Reshaping a nanobody against an archaeal thioredoxin

The target, a thioredoxin family protein from Archaea: MLAMFETSEKKELMGKIAKEKSLVLFYASWCPDCARFMPTFNSLASKTKVTLLKAVIDEDENPIWDDFKIGRVPTVVLFENGKEKGRVEEKGGSIDAAKLKRLL

The starting binder, a nanobody: QVQLVESGGGLVRPGGSLRLSCAASGSISSFIAMGWYRQAPGKQRELVARIISDGSTKYADSVKGRFTISRDNAKNAVYLQMNSLKPEDTAVYYCNARLSSRPGDHYWGQGTQVTVSS

Folding the sequences together gives this model.
């Protein structure tokens, strides 16, 4: 059974978001808030036709942090035509569900 | 202001065991994640094992089934039980502890040498 597409590589991520409208979860495996949010993000696969992607950015040196302006994890960003259309950042340990719903 | 202090390294023969300990000193409330990394000469530092605040763990494939990470939250301490040690486990082992979900918000220990040699 194939898992949702996931990458730690900036070039690969850029290639995916250039091709289609994409909702990207930026996360780190050391992040408990990310682990708590993950089931909610995964459940969106049955609720939207937008392509779901994961960017795992465990290393502080990963250029994705700076180049996508990710200041904390988890962060969810919507891309269309290779451009950011909106984002929801973690606040108080969670992703605001109402904001996430409006993003889609 | 926070110091991570590793202990338990040393010289051991192949097949042997070591237990690494890492404890935080200084004023601190708690870490969201703690773990062990290692670096052998001429190689990049790699994750060995990590435990996050919900108790879940992650291990490098090369150590699964041989190493066990555990945590004492009251002491802000993390431990690595290393069994069935191999020469390729030879490295400096570093403790790491994270305060928050922001990049760079973590501490490193000074490292403890583990040498596996006959």
């Amino acid at each position: 059974m194939l898992a949702m597409f996931e990458t730690s590589e900036k070039k690969e991520l850029m290639g995916k978001i250039a091709k289609e409208k994409s909702l990207v979860l930026f996360y780190a495996s050391w992040c408990p808030d990310c682990a708590r949010f993950m089931p909610t993000f995964n459940s969106l696969a049955s609720k939207t036709k937008v392509t779901l992607l994961k960017a795992v950015i465990d290393e502080d040196e990963n250029p994705i942090w700076d180049d996508f302006k990710i200041g904390r994890v988890p962060t969810v960003v919507l891309f269309e035509n290779g451009k950011e259309k909106g984002r929801v950042e973690e606040k108080g340990g969670s992703i605001d569900a109402a904001k996430l719903k409006r993003l889609l | 202001q926070v110091q991570l202090v590793e202990s338990g390294g040393g010289l051991v023969r192949p097949g042997g065991s070591l237990r690494l300990s890492c404890a935080a000193s200084g004023s601190i409330s708690s870490f969201i994640a703690m773990g062990w990394y290692r670096q052998a000469p001429g190689k990049q530092r790699e994750l060995v094992a990590r435990i996050i605040s919900d108790g879940s763990t992650k291990y490098a494939d090369s150590v699964k089934g041989r190493f066990t990470i555990s945590r004492d939250n009251a002491k802000n301490a993390v431990y690595l039980q290393m069994n069935s040690l191999k020469p390729e486990d030879t490295a400096v082992y570093y403790c790491n502890a994270r305060l928050s979900s922001r990049p760079g918000d973590h501490y490193w220990g000074q490292g403890t040498q583990v040498t596996v040699s006959s």

Residues are numbered sequentially along each chain, with no antibody numbering scheme. The site on the target includes W30 and P32, an acidic loop running from D58 to E61, the helical W65 and D66, and a loop from I70 to V73. At the outset, binder residues I32, A33, R50, I52 and R98 gather around the target's W30, while CDR3 reaches its D60, W65 and V73.

All structures and binding effects here are computed, and none has been tested by experiment. Each variant is built on and compared with the working design, the best one so far.

What does R98Y do in the binder's CDR3?

Result: Computed binding goes down sharply. R98 lies against target W30 and forms a salt bridge with D60. Tyrosine offers a ring but no positive charge, and the model finds no reliable placement for the variant. R98 stays.

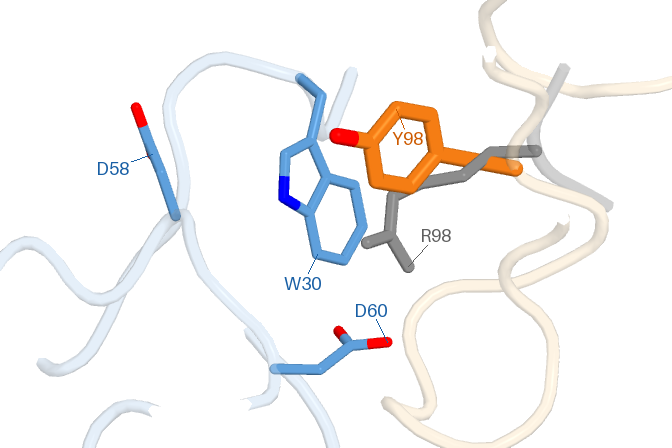
R98Y near target W30, D58 and D60, with the old side chain in gray, the new one in orange and target residues in blue. Here and below, any dashes link polar atoms that lie close in one sampled model; the text goes by what most predictions agree on, which may be fewer bonds.

How does G104H, further along CDR3, fare?

Result: It is expected to help. Histidine keeps the backbone hydrogen bond that glycine makes to target D60 and adds a side chain that rests against it. That extra surface may outweigh the loss of binder H106's hydrogen bond to D60. H104 joins the working design.

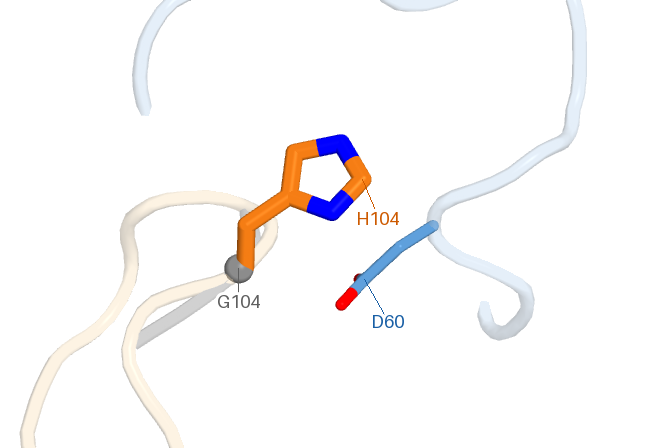
G104H beside target D60.

What about R98Q?

Result: This variant is far less likely to bind, by the model, and has no dependable pose. Glutamine can donate hydrogen bonds, but it is shorter than arginine and neutral, so it cannot supply the salt bridge to target D60.

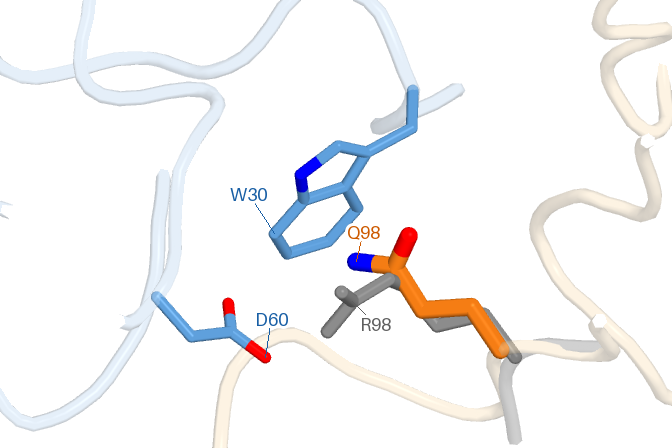
R98Q laid onto the earlier design's pose, with target W30 and D60.

What happens with R50K in CDR2?

Result: The replacement is predicted to diminish binding greatly. R50 hydrogen bonds to target S29, leans on W30 and pairs with D58, whereas the lysine variant cannot be placed with confidence. Positive charge alone is evidently insufficient, perhaps because lysine's slim, flexible chain fits poorly beside W30. R50 is kept.

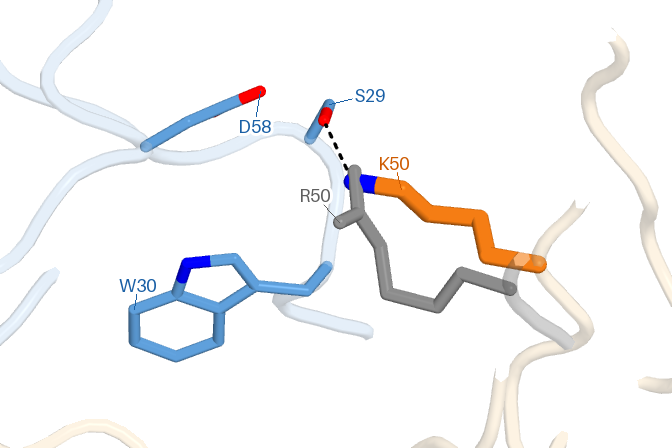
R50K with target S29, W30 and D58.

And R98F, back in CDR3?

Result: It is expected to hurt badly. Phenylalanine could in principle stack on target W30, but it has nothing to offer the carboxylate of D60. As with tyrosine, no convincing complex emerges.

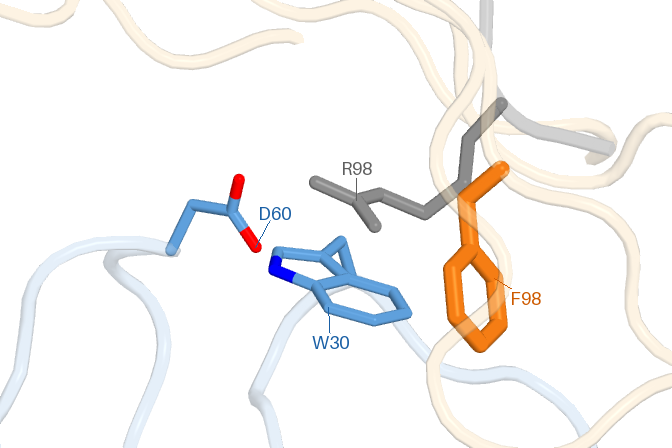
R98F with target W30 and D60.

How does H106Q play out near the end of CDR3?

Result: Computed binding goes up. In the working design, H106 only grazes target D60. Glutamine's flexible amide reaches it and restores a hydrogen bond from this position, a plausible source of the gain. Q106 is carried forward.

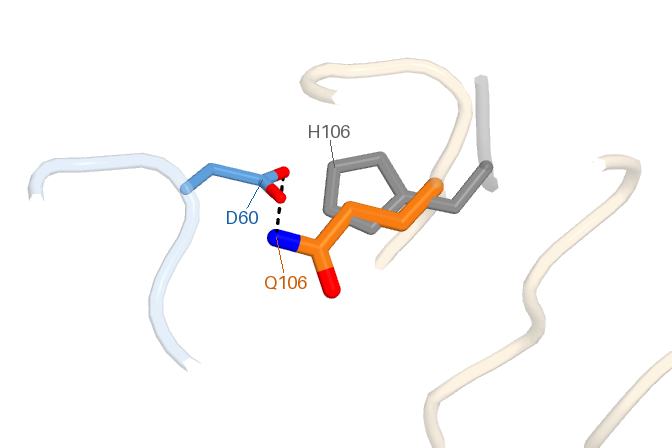
H106Q beside target D60.

What does I32W do in CDR1?

Result: The model makes this variant much less likely to bind. The binder's I32 nestles against target W30 and P32, and with tryptophan there the pose becomes uncertain. The large ring may simply not fit a space that suits isoleucine, so I32 stays.

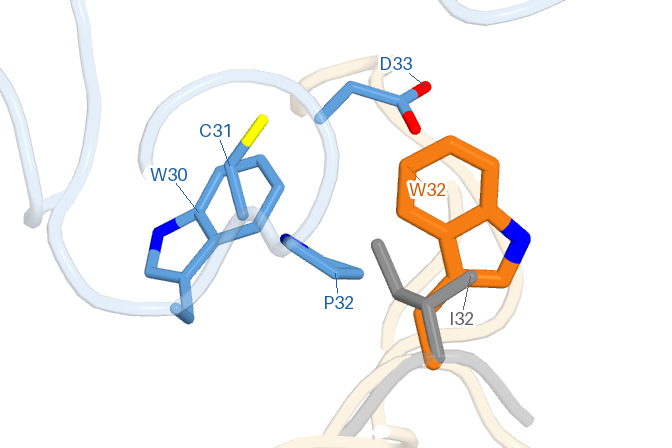
I32W with target W30, C31, P32 and D33.

What about K58R in the binder's CDR2?

Result: Computed binding is about level. Lysine makes only glancing contact with target S29, while arginine forms a hydrogen bond to it. The added bond brings no evident benefit, and the working design keeps K58.

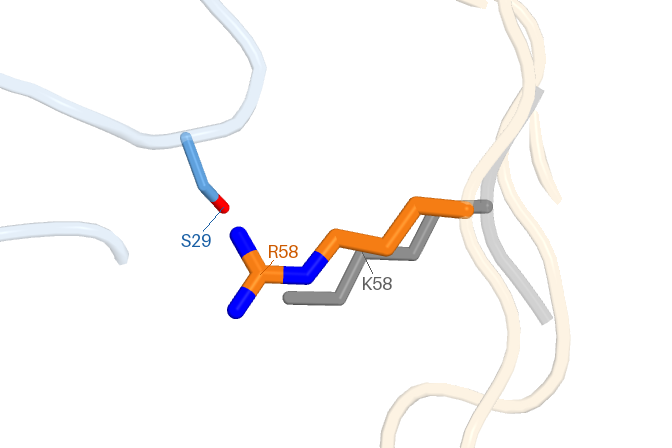
K58R beside target S29.

What follows from P103R in the middle of CDR3?

Result: It is predicted to boost binding. Proline only rests on target W65. Arginine keeps that contact, forms a salt bridge with D66, and both lies against D60 and hydrogen bonds to its backbone. It also has the backbone NH that proline lacks, and a main-chain hydrogen bond to target G71 appears.

Elsewhere, binder Y37 and S101 gain hydrogen bonds to target E59 and E90, respectively, while H104 stops packing against D60. A long, positive side chain seems well matched to this acidic and aromatic patch, and R103 is adopted.

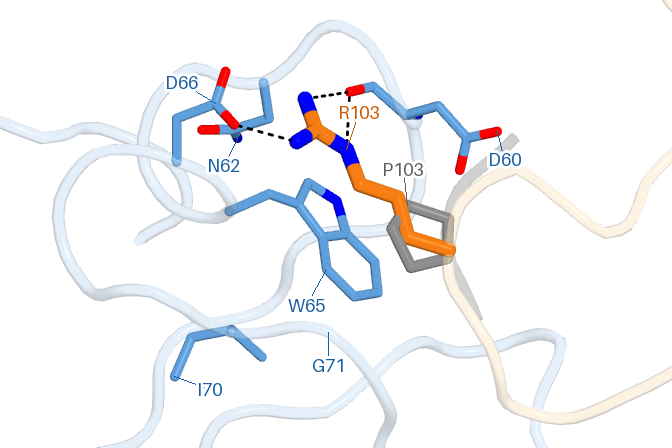
P103R with target D60, N62, W65, D66, I70 and G71.

How does R98M fare?

Result: Computed binding falls steeply. Methionine still lies against target W30, but the D60 salt bridge is gone. Binder R103 gains contact with G71, yet polar links from binder K58, S101 and H104 to target D58, E90 and D60 all disappear. Covering the tryptophan appears to be only part of arginine's job.

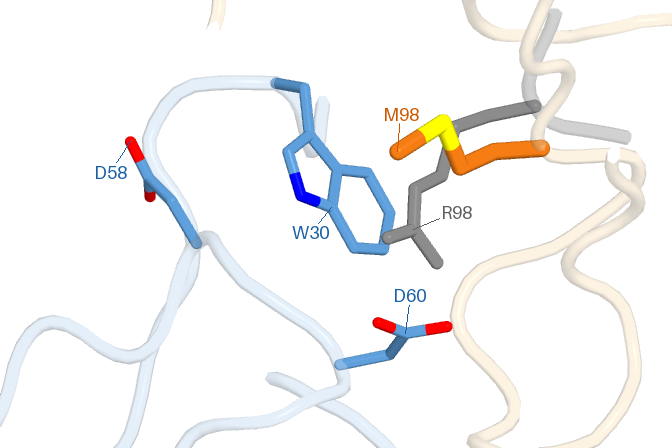
R98M with target W30, D58 and D60.

What does S100N + Q106E do to CDR3?

Result: The pair is expected to hurt considerably. Binder position 100 just brushes target W30 with either side chain. At 106, glutamate trades a hydrogen bond to D60 for a negative charge close to that aspartate, and the bonds from binder Y37 to E59 and S101 to E90 are lost. Repulsion is a likely cause, though neither replacement is tested alone. Both are dropped.

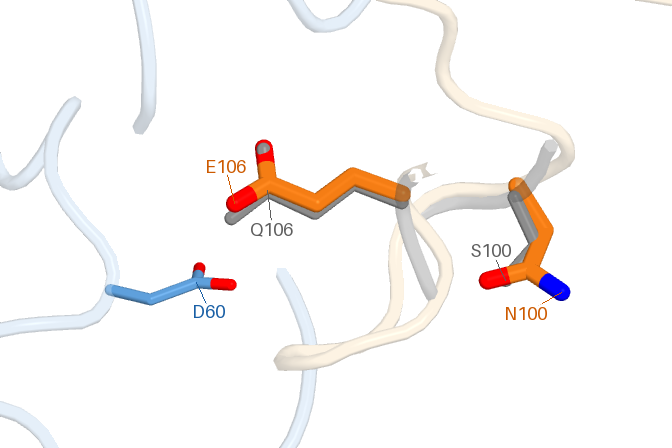
S100N + Q106E with target D60.

What about R50I + Q106S, spanning CDR2 and CDR3?

Result: This variant is more likely to bind, by the model. Isoleucine keeps the contact with target W30 but gives up arginine's bonds to S29 and D58, and serine at 106 scarcely reaches D60. The binder's K58 also loses its salt bridge, and S101 no longer packs against target V73.

Meanwhile, the framework engages differently. Binder Y37 shifts its hydrogen bond from target E59 to the backbone of D58, and L47 settles against D58 and makes a backbone hydrogen bond to E59. A compact residue at 50 may let the acidic loop approach the framework, but the credit belongs to the pair. Both replacements enter the working design.

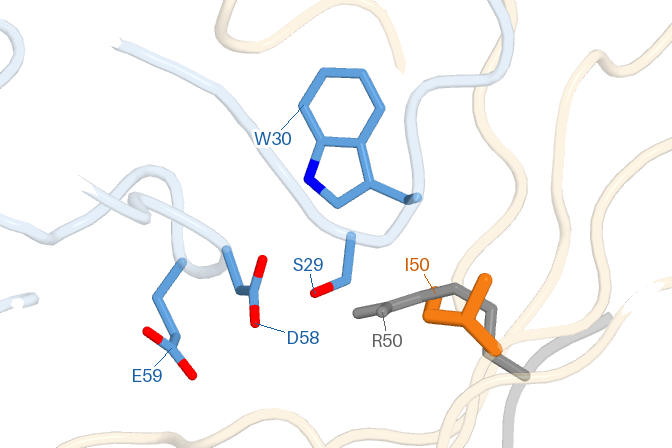
R50I with target S29, W30, D58 and E59.

How does R102Q in CDR3 turn out?

Result: It is expected to make little difference. Binder R102 sits against target R72, bringing two positive charges together. Glutamine keeps the contact and replaces the repulsion with a hydrogen bond, but binder S101 loses its bond to E90. The effects may cancel, and R102 remains.

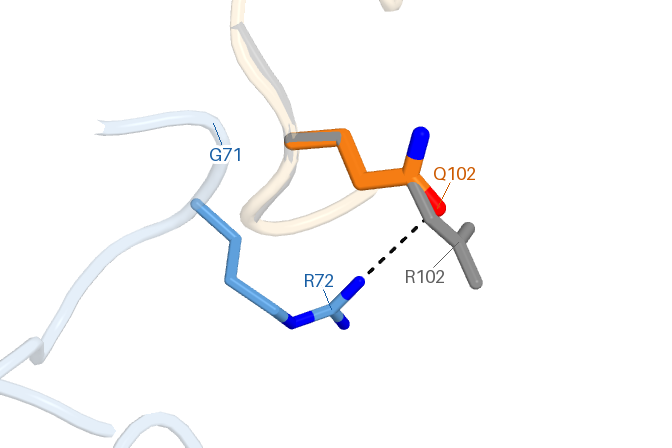
R102Q with target G71 and R72.

And R98L?

Result: A large drop in binding is predicted, with no trustworthy pose. Leucine is a reasonable partner for an aromatic ring like target W30, but it has neither arginine's reach nor its charge for D60.

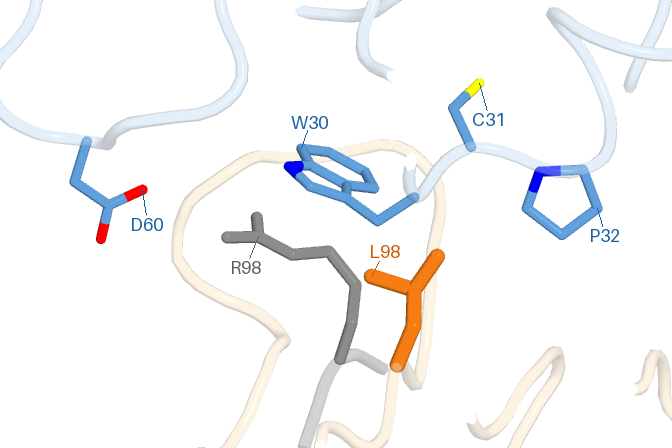
R98L with target W30, C31, P32 and D60.

What does S53A do in CDR2?

Result: Computed binding hardly moves. Serine sits at the fringe of the interface, skimming target P32, and alanine makes no consistent contact. The hydroxyl seems to contribute little, and S53 is left in place.

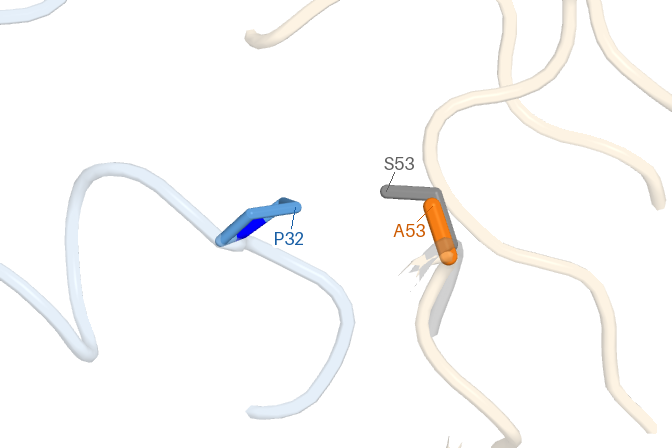
S53A near target P32.

What happens with R103N?

Result: It is predicted to diminish binding severely. The short, neutral asparagine holds none of arginine's contacts with target D60, W65, D66 and G71, and the binder shifts. Its R45 switches salt bridges from target E61 to E59, and its Y37 leaves E59 and the backbone of D58 for other contacts with D58. This suggests that R103 helps fix the whole pose, and it stays.

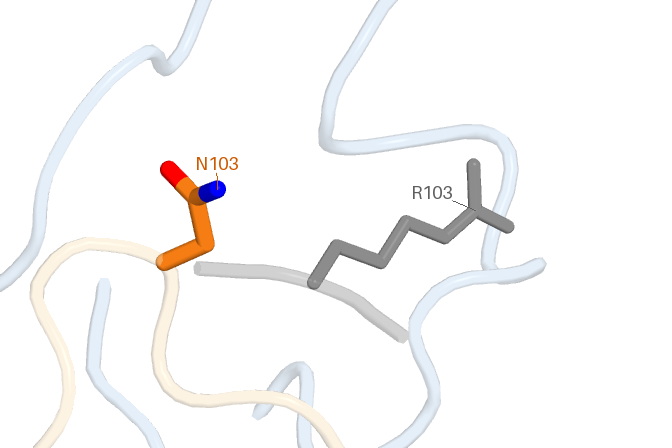
R103N with the old binder laid onto the new pose, where no target residue is close enough to be drawn.

How does I50R + H104P fare?

Result: Computed binding goes down a long way. Arginine at 50 lies on target W30 and forms salt bridges with D58 and E59. Binder K58 regains its own salt bridge, and S101 packs on V73 again. However, proline at 104 has no backbone NH to donate and loses histidine's hydrogen bond and close contact with D60. Binder A33 also leaves W30, and Y37 loses its hold on D58 and E59.

The added salt bridges do not make up for the losses, though the blame cannot be divided between the two replacements. Neither is kept.

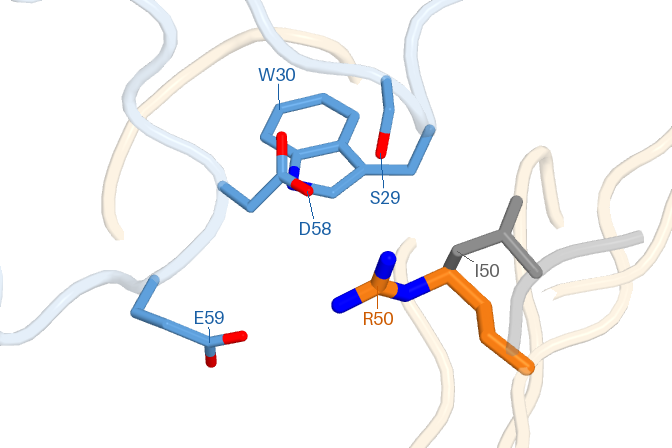
I50R with target S29, W30, D58 and E59.

What about R98I?

Result: This replacement is expected to hurt a great deal. Isoleucine maintains contact with target W30 but cannot pair with D60, and binder R103 and H104 lose their hydrogen bonds to D60 as well. Added packing by S101 on V73 and R103 on G71 does not compensate. R98 may help hold the rest of CDR3 against that aspartate.

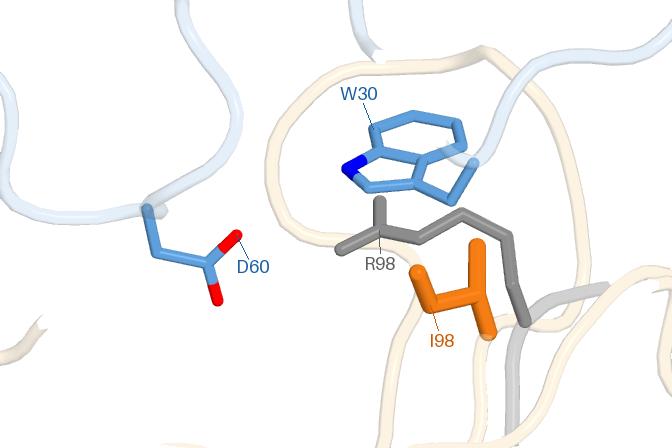
R98I with target W30 and D60.

The best design overall carries R50I + P103R + G104H + Q106S. It is predicted to bind far better than the starting nanobody, and its interface is modeled with confidence.

Its sequence: QVQLVESGGGLVRPGGSLRLSCAASGSISSFIAMGWYRQAPGKQRELVAIIISDGSTKYADSVKGRFTISRDNAKNAVYLQMNSLKPEDTAVYYCNARLSSRRHDSYWGQGTQVTVSS

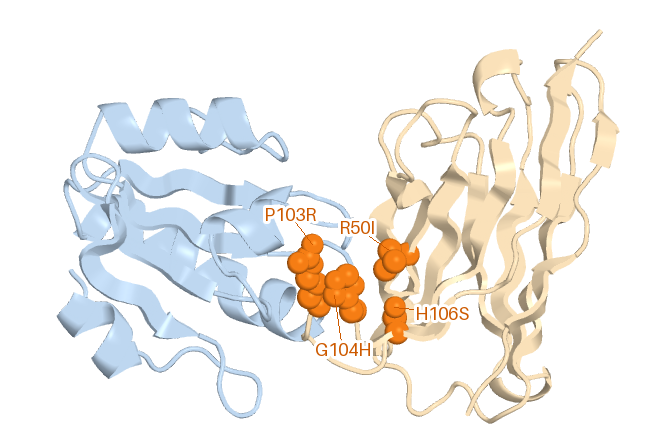
The final complex, with the target in pale blue, the binder in pale orange and side chains that differ from the start as orange spheres.

So what does this target want? The predictions favor a snug hydrophobic surround for its W30 and P32, supplied by binder I32, A33, I50 and I52, together with positive charge and hydrogen bond donors for its acidic residues. Two arginines stand out. R98 spans target W30 and D60, and every neutral replacement tried there is predicted to bind far worse. R103 links D60, W65, D66 and G71.

Around these, the models favor histidine at binder position 104, with its backbone free to bond to D60, and a neutral polar residue at 106. Binder S101 holds target V73 and E90, while framework residues Y37, R45 and L47 line the acidic loop. Binder positions 53, 58 and 102 tolerate the replacements tried without gaining from them.

The predictions argue against removing either key arginine, or placing tryptophan at 32 or lysine at 50. Glutamate at 106 and proline at 104 also look best avoided, although each is tested only alongside another replacement.